# Antibody side chains against a Methanobrevibacter winged helix-turn-helix regulator

The target was a winged helix-turn-helix transcriptional regulator from Methanobrevibacter.

Target sequence (residues cited without a prefix): MEEKLNKDEIWDLIGFIKISQTRYNTLKALEKDFLMPSEISRRTGIRTSQVSSALQKMKARGLVVCKNEHVRKGRIYMITEKGSMLLDMLDNNI

Starting antibody Fv (heavy chain H: and light chain L:, each numbered sequentially): VH: EVQLVESGGGLVQPGGSLRLSCAASGFELEYYYIHWVRQSPGKGLEWVARINDFDGSIRYADSVKGRFTISADTSKNTAYLQMNSLRAEDTAIYYCSRKLEGGPDGFGYWGQGTLVTVSS VL: DIQMTQSPILLSASVGDRVTITCRASQDVYTRLAWYQQRTNGSPRLLIYSAIFLESGVPSRFSGSRSGTDFTLTISSLQPEDEADYYCQQSSSFPFTFGAGTKVEIK

Modelled complex:
Amino acid sequence: MEEKLNKDEIWDLIGFIKISQTRYNTLKALEKDFLMPSEISRRTGIRTSQVSSALQKMKARGLVVCKNEHVRKGRIYMITEKGSMLLDMLDNNI
Amino acid sequence: EVQLVESGGGLVQPGGSLRLSCAASGFELEYYYIHWVRQSPGKGLEWVARINDFDGSIRYADSVKGRFTISADTSKNTAYLQMNSLRAEDTAIYYCSRKLEGGPDGFGYWGQGTLVTVSS
Amino acid sequence: DIQMTQSPILLSASVGDRVTITCRASQDVYTRLAWYQQRTNGSPRLLIYSAIFLESGVPSRFSGSRSGTDFTLTISSLQPEDEADYYCQQSSSFPFTFGAGTKVEIK
């Protein structure tokens, strides 16, 4: 049961990212670096509030993690293995 | 508990073949990249190949392209490395490994390794 | 391929010493660098991932840092059980590549 849901989850995540250039660009910015939302905003040209919203949604789906949840400012985000796999699939299956 | 167990190593003559196995437990192999890394006295640690069976994504080091084939059987939760046209420089301990769940780098899980010796 | 140049090749130190091992990448690897410990007859053990983050179960005397393409593993107070080989490894681009290793031995 859990195995089938995980497989369906991956295909759902492909759609979740494909529908949103903001989510894709935010996730892509984390491909090789851990970054703060302001750094992602600077690199992508996306407003920090939109970056933060995308990060929270992607964190809830296990695509990114926050390495310092306890701070109010300067939160650092890192892509997960699942997030990295998703990028590989998206970049190869376009 | 995540575990990886390599097997299939041995002594083989140059030009010969061997098939290595990486038996995985504690996780679904289909949803992770499985890597082969080898270690020899002359070249140290050397990444060899990677597979994800879910999407068929495969990568090889240039030194083994065309000679080695990585594959997986998700029904057995096992990855394989078919090694053909073996050369003396392929002599090494072969590890399979997996990266950490919470980050895209760092091989956090390693098997015990299996020795391949290519010698006349 | 990205070359990872480790130094020193051999480091001999006393228990309690601060030990520093360096690794330089031939190109930018961003933060995609890991450090491993390998004891005699053992498999590699991950110590540091993403340049600076300590793996679970690794003693806090180990730390990593980055300055551009230069990376450092530090052992703040060397212990007898730290006698091992240490390797850096980049995972920024294929093929993933390792440093040649640093042997740390206790005087």

All structures here were predicted, and every verdict on binding was computed from them rather than measured.

## Candidate 1

What swapping L:Thr31 to Ser produced was tighter predicted binding. This CDR-L1 residue lay along the target loop from Lys32 to Phe34. Serine kept threonine's contacts and added a side-chain hydrogen bond to Asp33, perhaps because its hydroxyl could turn more freely without the neighboring methyl. In CDR-H3, H:Gly103 also gained a backbone hydrogen bond with Glu81. This candidate became the parent, the design on which further swaps were made.

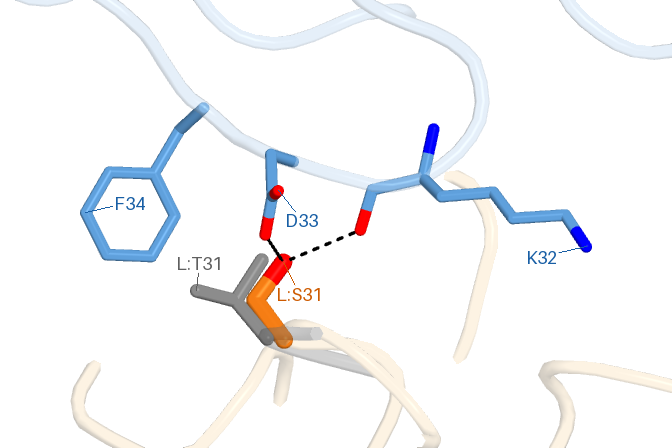
L:Thr31 to Ser beside target Lys32, Asp33 and Phe34, with the old side chain gray, the new one orange and target residues blue. The close-ups each come from a single predicted structure, whose polar contacts are dashed; the description keeps to bonds found in a majority of the models.

## Candidate 2

Against the target, H:Phe54 to Ile, H:Leu100 to Arg and L:Tyr30 to Ser made for a worse binder in the prediction. The CDR-H2 phenylalanine had spanned Lys7, Ile10 and Met89, whereas isoleucine reached only Ile10. Serine gave up the tyrosine's contact with Asp33, and arginine found no lasting partner. Shrinking two aromatic side chains probably cost useful surface, and the parent stayed.

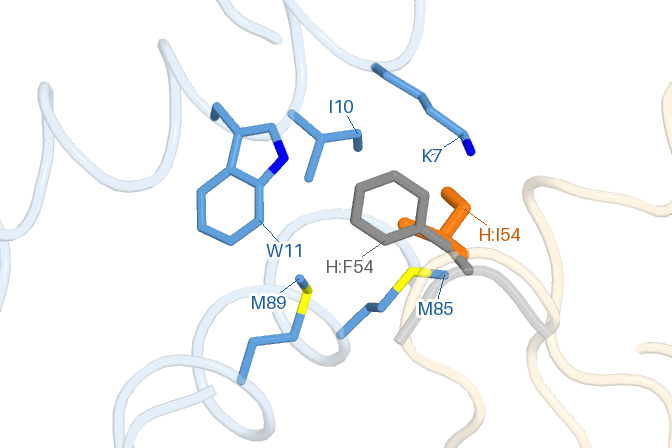
H:Phe54 to Ile with target Lys7, Ile10, Trp11, Met85 and Met89.

## Candidate 3

There was reason to expect that H:Asn52 to Tyr and H:Leu100 to Lys made binding stronger. The CDR-H2 asparagine had only grazed Met85, but tyrosine lay against both Met85 and Met89, whose flexible sulfur-bearing side chains suit aromatic rings. Lysine, like leucine, hardly met Glu81. Nearby, H:Asp55 lost Met89, while H:Tyr32 gained hydrogen bonds to the backbone of Glu3 and Leu5. The new ring seemed the likelier contributor, though it was not tested alone. Both swaps were carried forward.

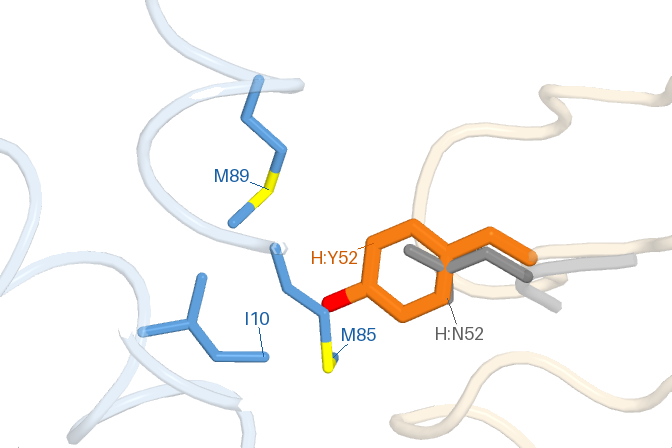
H:Asn52 to Tyr with target Ile10, Met85 and Met89.

## Candidate 4

H:Tyr33 to Arg, L:Ser31 to Tyr and L:Tyr49 to Trp produced much weaker predicted binding. Arginine replaced a hydrogen bond to Asp88 with salt bridges to Glu81 and Asp88, but the light chain lost ground. L:Tyr31 retained only the contact with Phe34, shedding serine's hydrogen bonds to Lys32 and Asp33. Tryptophan, lacking a hydroxyl, lost the bond to Lys67, and L:Arg66 parted from Asp33. The new salt bridges apparently could not compensate, so the parent was kept.

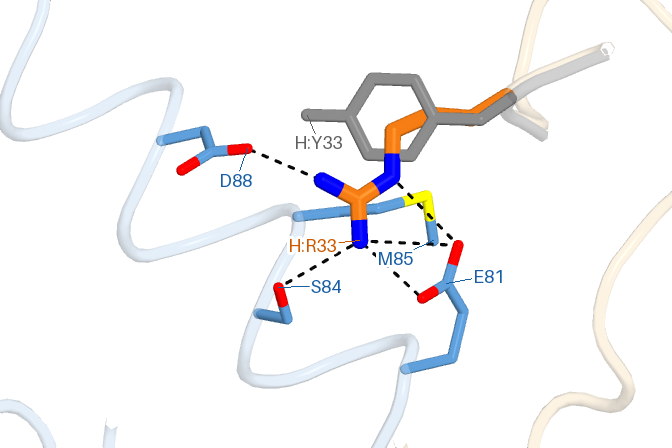
H:Tyr33 to Arg with target Glu81, Ser84, Met85 and Asp88.

## Candidate 5

Together, H:Glu28 to Asp, H:Glu101 to Pro and H:Gly102 to Asp made for a better modelled binder. Proline preserved the backbone hydrogen bond with Glu81 and added contact with Glu3, while both aspartates remained peripheral. H:Arg98 gained a salt bridge to Glu81, although L:Ser31 and L:Ser92 lost backbone bonds to Lys32. Proline may have steadied CDR-H3, and it removed a negative charge from an acidic neighborhood, but the swaps could not be credited separately. This became the parent.

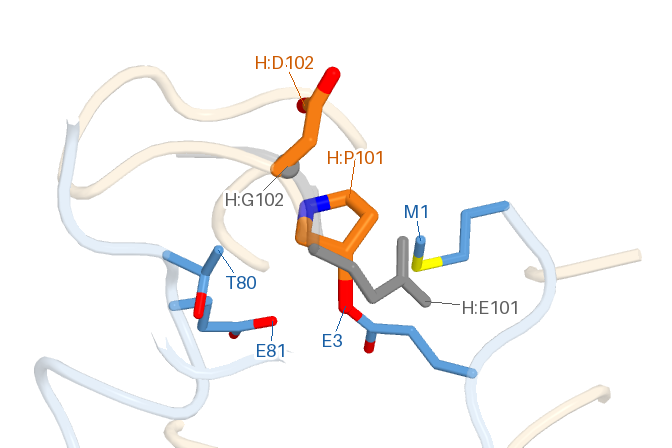
H:Glu101 to Pro and H:Gly102 to Asp with target Met1, Glu3, Thr80 and Glu81.

## Candidate 6

With H:Lys100 to Leu and H:Pro104 to Leu, binding was expected to be far weaker. The antibody could not be placed reliably, leaving no new contacts to interpret. Earlier designs had tolerated H:Leu100, so suspicion fell on the combination or on losing the proline that rested against Met78 and Ile79. Neither swap was retained.

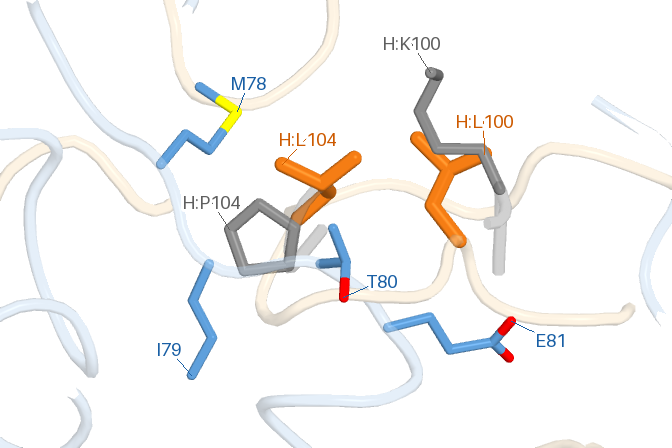
H:Pro104 to Leu and H:Lys100 to Leu, overlaid on the parent's pose, with target Met78, Ile79, Thr80 and Glu81.

## Candidate 7

What H:Arg98 to Gly, H:Pro101 to Ile and L:Tyr49 to Trp produced was far weaker predicted binding, with no dependable arrangement of the complex. In the parent, the heavy-chain pair had held Glu81 and the framework tyrosine had bonded to Lys67. Glycine and isoleucine may also have loosened CDR-H3, but the cause was unresolved. The parent stood.

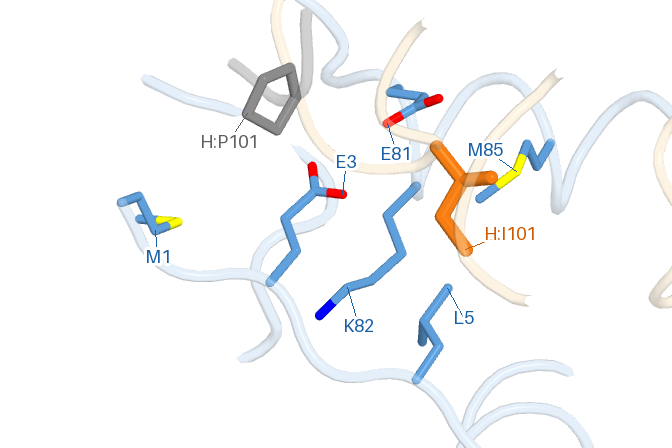
H:Pro101 to Ile, overlaid on the parent's pose, with target Met1, Glu3, Leu5, Glu81, Lys82 and Met85.

## Candidate 8

H:Gly103 to Ala and H:Pro104 to Gly made for an essentially unchanged binder in the prediction. Alanine maintained the backbone bond with Glu81. Glycine surrendered proline's packing against Met78 and Ile79, and the H:Arg98 salt bridge vanished, but H:Pro101 picked up Leu5 and a backbone bond with Lys82. The loop seemed able to trade contacts, so H:Pro104 was not indispensable. The parent remained.

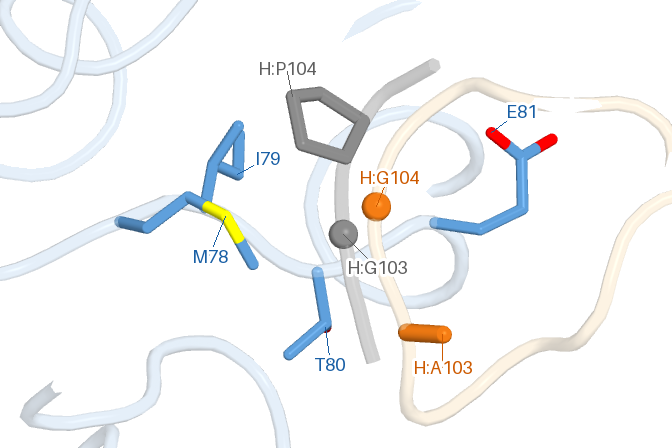
H:Gly103 to Ala and H:Pro104 to Gly with target Met78, Ile79, Thr80 and Glu81.

## Candidate 9

There was reason to expect that H:Pro101 to Val made binding neither stronger nor weaker. Valine kept the Glu81 backbone bond, added one with Lys82 and engaged Glu2 instead of Glu3. The H:Arg98 salt bridge again disappeared without a net penalty. Proline's ring was evidently not required here, though it stayed in the parent.

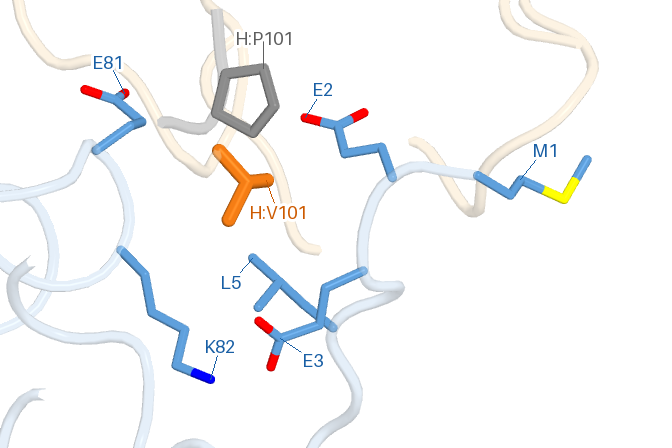
H:Pro101 to Val with target Met1, Glu2, Glu3, Leu5, Glu81 and Lys82.

## Candidate 10

Swapping H:Tyr31 to Asp and H:Lys100 to Arg yielded weaker computed binding. The CDR-H1 tyrosine had covered Leu5, Asn6, Lys7 and Ile10, whereas aspartate offered only a hydrogen bond to Asn6. Its neighbor H:Tyr32 also let go of Leu5, and arginine brought positive charge close to Lys67. Lost packing and repulsion were both plausible causes, and the swaps were dropped.

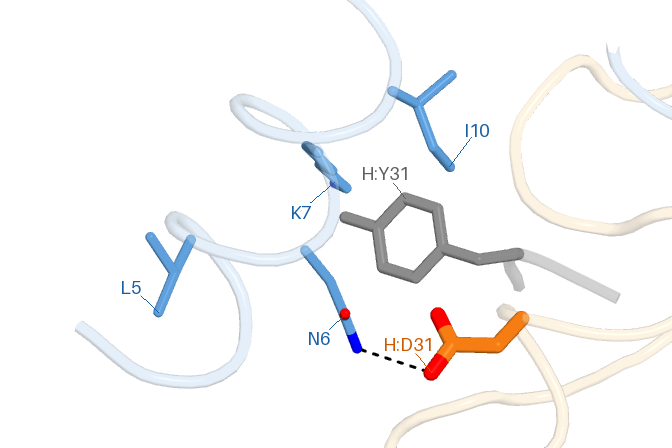
H:Tyr31 to Asp with target Leu5, Asn6, Lys7 and Ile10.

## Candidate 11

Against the target, H:Tyr32 to Phe, H:Arg98 to His and L:Ser50 to Glu made for a much worse predicted binder, whose position was uncertain. Phenylalanine lacked the hydroxyl that had bonded to the Leu5 backbone, histidine was a poor substitute for arginine's charge near Glu81, and glutamate put a charge where serine had met Phe34. Any of these might have mattered. The parent was retained.

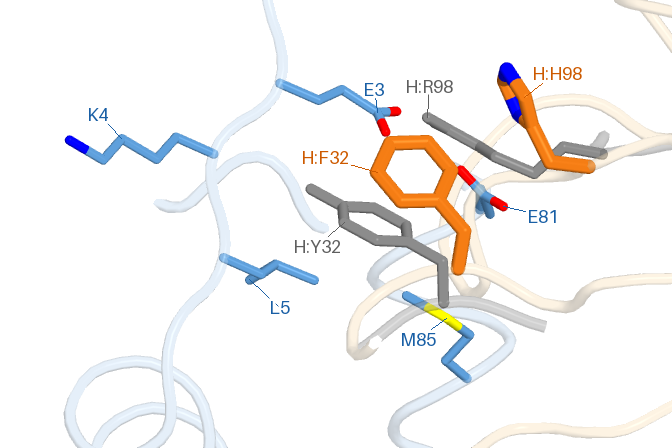
H:Tyr32 to Phe and H:Arg98 to His, overlaid on the parent's pose, with target Glu3, Lys4, Leu5, Glu81 and Met85.

## Candidate 12

H:Lys100 to His and L:Tyr30 to Arg were expected to make binding weaker. Histidine stayed at the margin of Glu81. Arginine preserved tyrosine's packing and formed a salt bridge with Asp33, but it also approached the like-charged Arg43, and L:Ser31 lost its hydrogen bonds to Asp33. The bridge may have displaced better interactions. The parent did not change.

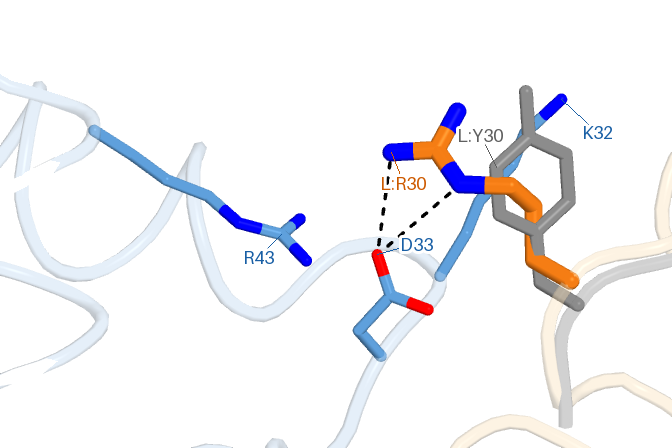
L:Tyr30 to Arg with target Lys32, Asp33 and Arg43.

## Candidate 13

What H:Tyr31 to Lys, H:Phe54 to Asn and H:Lys99 to Tyr produced was weaker modelled binding. Lysine contacted only Asn6, and asparagine merely brushed a patch where phenylalanine had covered Lys7, Ile10, Trp11 and Met89. The new tyrosine settled against Glu81, but that apparently did not offset losing both rings around Ile10. These swaps were discarded.

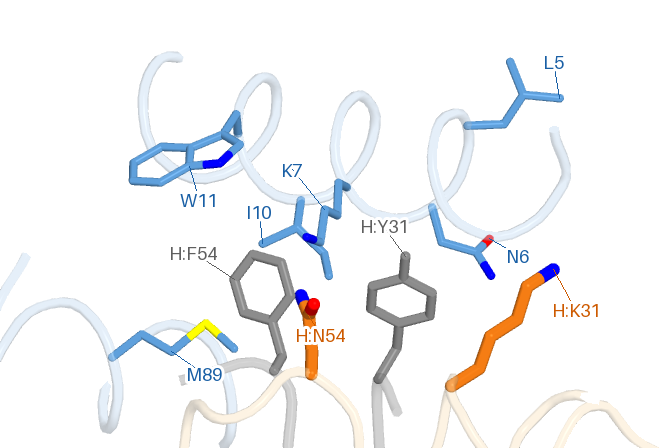
H:Tyr31 to Lys and H:Phe54 to Asn with target Leu5, Asn6, Lys7, Ile10, Trp11 and Met89.

## Candidate 14

H:Pro101 to Phe, H:Asp102 to Tyr and H:Pro104 to Leu made for a worse binder by prediction. Phenylalanine reached Leu5, Lys82 and Met85, but tyrosine found little to touch and leucine left Met78 and Ile79. Since the glycine in candidate 8 had given up the same packing without a net loss, added bulk in CDR-H3 seemed a likelier problem. The parent carried on.

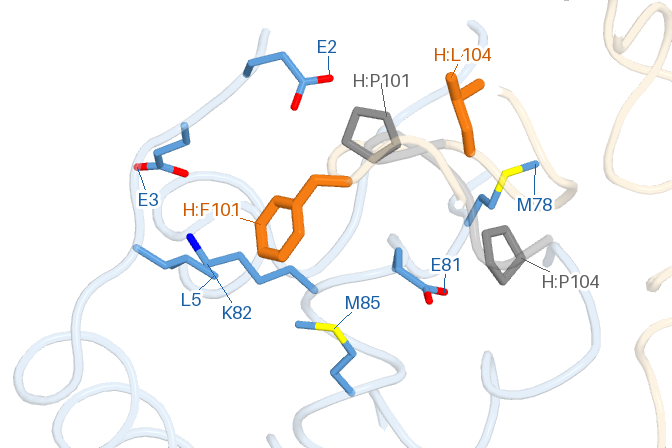
H:Pro101 to Phe and H:Pro104 to Leu with target Glu2, Glu3, Leu5, Met78, Glu81, Lys82 and Met85.

## Candidate 15

There was reason to expect that H:Tyr31 to Phe left binding about as strong as before. The ring still covered Leu5, Asn6, Lys7 and Ile10, and only the hydrogen bond to the Lys7 backbone was lost. This isolated swap suggested that the hydroxyl added little to what the ring provided. Tyrosine stayed in the parent.

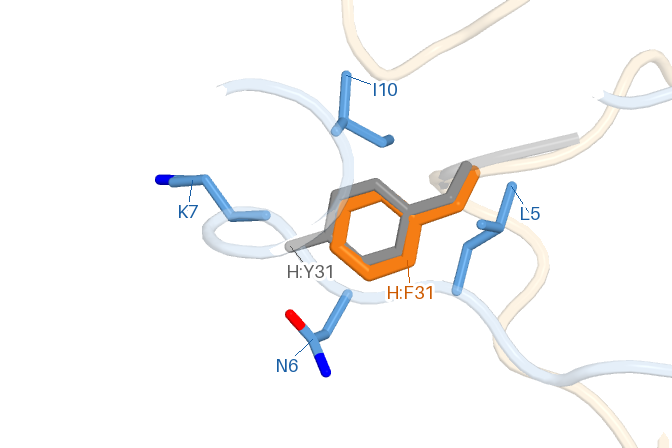
H:Tyr31 to Phe with target Leu5, Asn6, Lys7 and Ile10.

## Candidate 16

H:Tyr31 to Arg, H:Tyr32 to Leu and L:Ser31 to Thr produced weaker predicted binding. Arginine touched only Asn6, and leucine lost the tyrosine's hold on Glu3 and Leu5. Threonine made no hydrogen bond to Asp33, consistent with the earlier preference for serine. Both chains appeared to have lost grip, and the parent was kept.

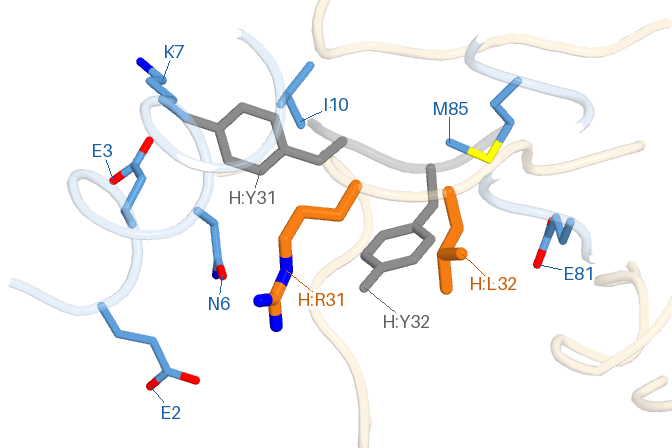
H:Tyr31 to Arg and H:Tyr32 to Leu with target Glu2, Glu3, Asn6, Lys7, Ile10, Glu81 and Met85.

## Candidate 17

H:Tyr31 to Ser and H:Lys99 to Asn made for a far worse predicted binder, with no trustworthy placement on the target. The lysine had scarcely met Glu81, while serine was too small to cover the tyrosine's patch. Other replacements of that ring had cost less, however, so the asparagine may have contributed by altering CDR-H3. Neither swap was adopted.

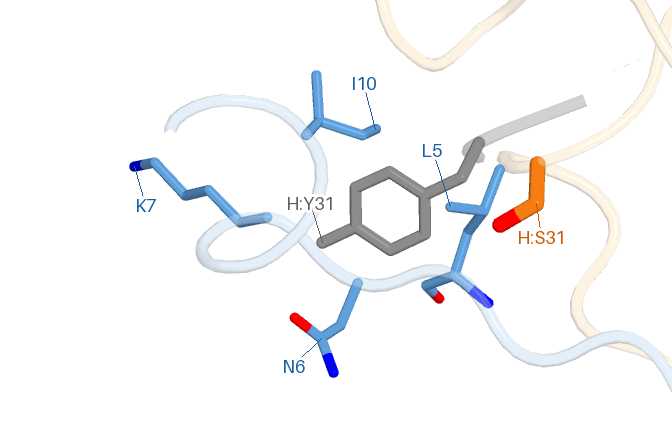
H:Tyr31 to Ser, overlaid on the parent's pose, with target Leu5, Asn6, Lys7 and Ile10.

## The resulting design and the target's preferences

Candidate 5 was the best overall, with a confidently modelled interface and much stronger predicted binding than the start. It combined L:Ser31 with H:Asp28, H:Tyr52, H:Lys100, H:Pro101 and H:Asp102.

Final sequence: VH: EVQLVESGGGLVQPGGSLRLSCAASGFDLEYYYIHWVRQSPGKGLEWVARIYDFDGSIRYADSVKGRFTISADTSKNTAYLQMNSLRAEDTAIYYCSRKKPDGPDGFGYWGQGTLVTVSS VL: DIQMTQSPILLSASVGDRVTITCRASQDVYSRLAWYQQRTNGSPRLLIYSAIFLESGVPSRFSGSRSGTDFTLTISSLQPEDEADYYCQQSSSFPFTFGAGTKVEIK

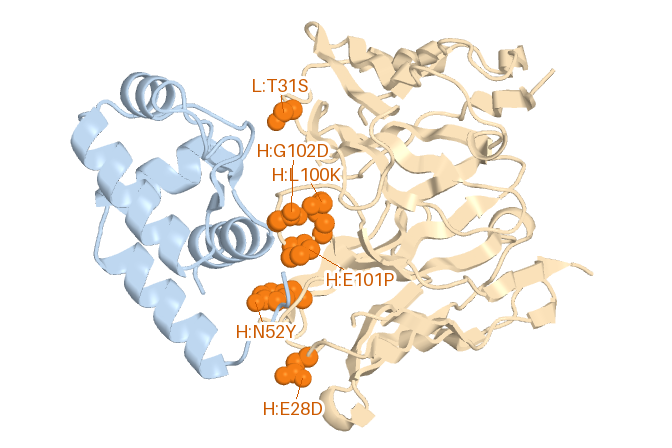
The final complex, with the target pale blue, the antibody pale orange and side chains that differ from the start as orange spheres.

The predictions favored aromatic coverage of the target's N-terminal segment and methionine-bearing helix: tyrosine or phenylalanine at H:31 and phenylalanine at H:54 around Ile10, H:Tyr32 against Leu5, and H:Tyr52 over Met85 and Met89. H:Tyr33 and H:Arg50 supplied polar partners for Asp88. In CDR-H3, compact residues at H:101 and H:103 suited the backbone bonding to Glu81, whereas the H:Arg98 salt bridge appeared dispensable.

On the light chain, the favored arrangement was a small hydroxyl-bearing serine at L:31 against the Lys32 to Phe34 loop, flanked by L:Tyr30 and L:Arg32. L:Ser50, L:Ile52 and L:Phe53 surrounded Phe34, and L:Tyr49 bonded to Lys67.

The predictions argued against replacing the rings around Ile10 with small or charged residues, crowding CDR-H3 or L:31, and placing arginine near Lys67 or Arg43, although this evidence came from combined swaps. They favored preserving close packing and existing hydrogen bonds over exchanging them for new salt bridges.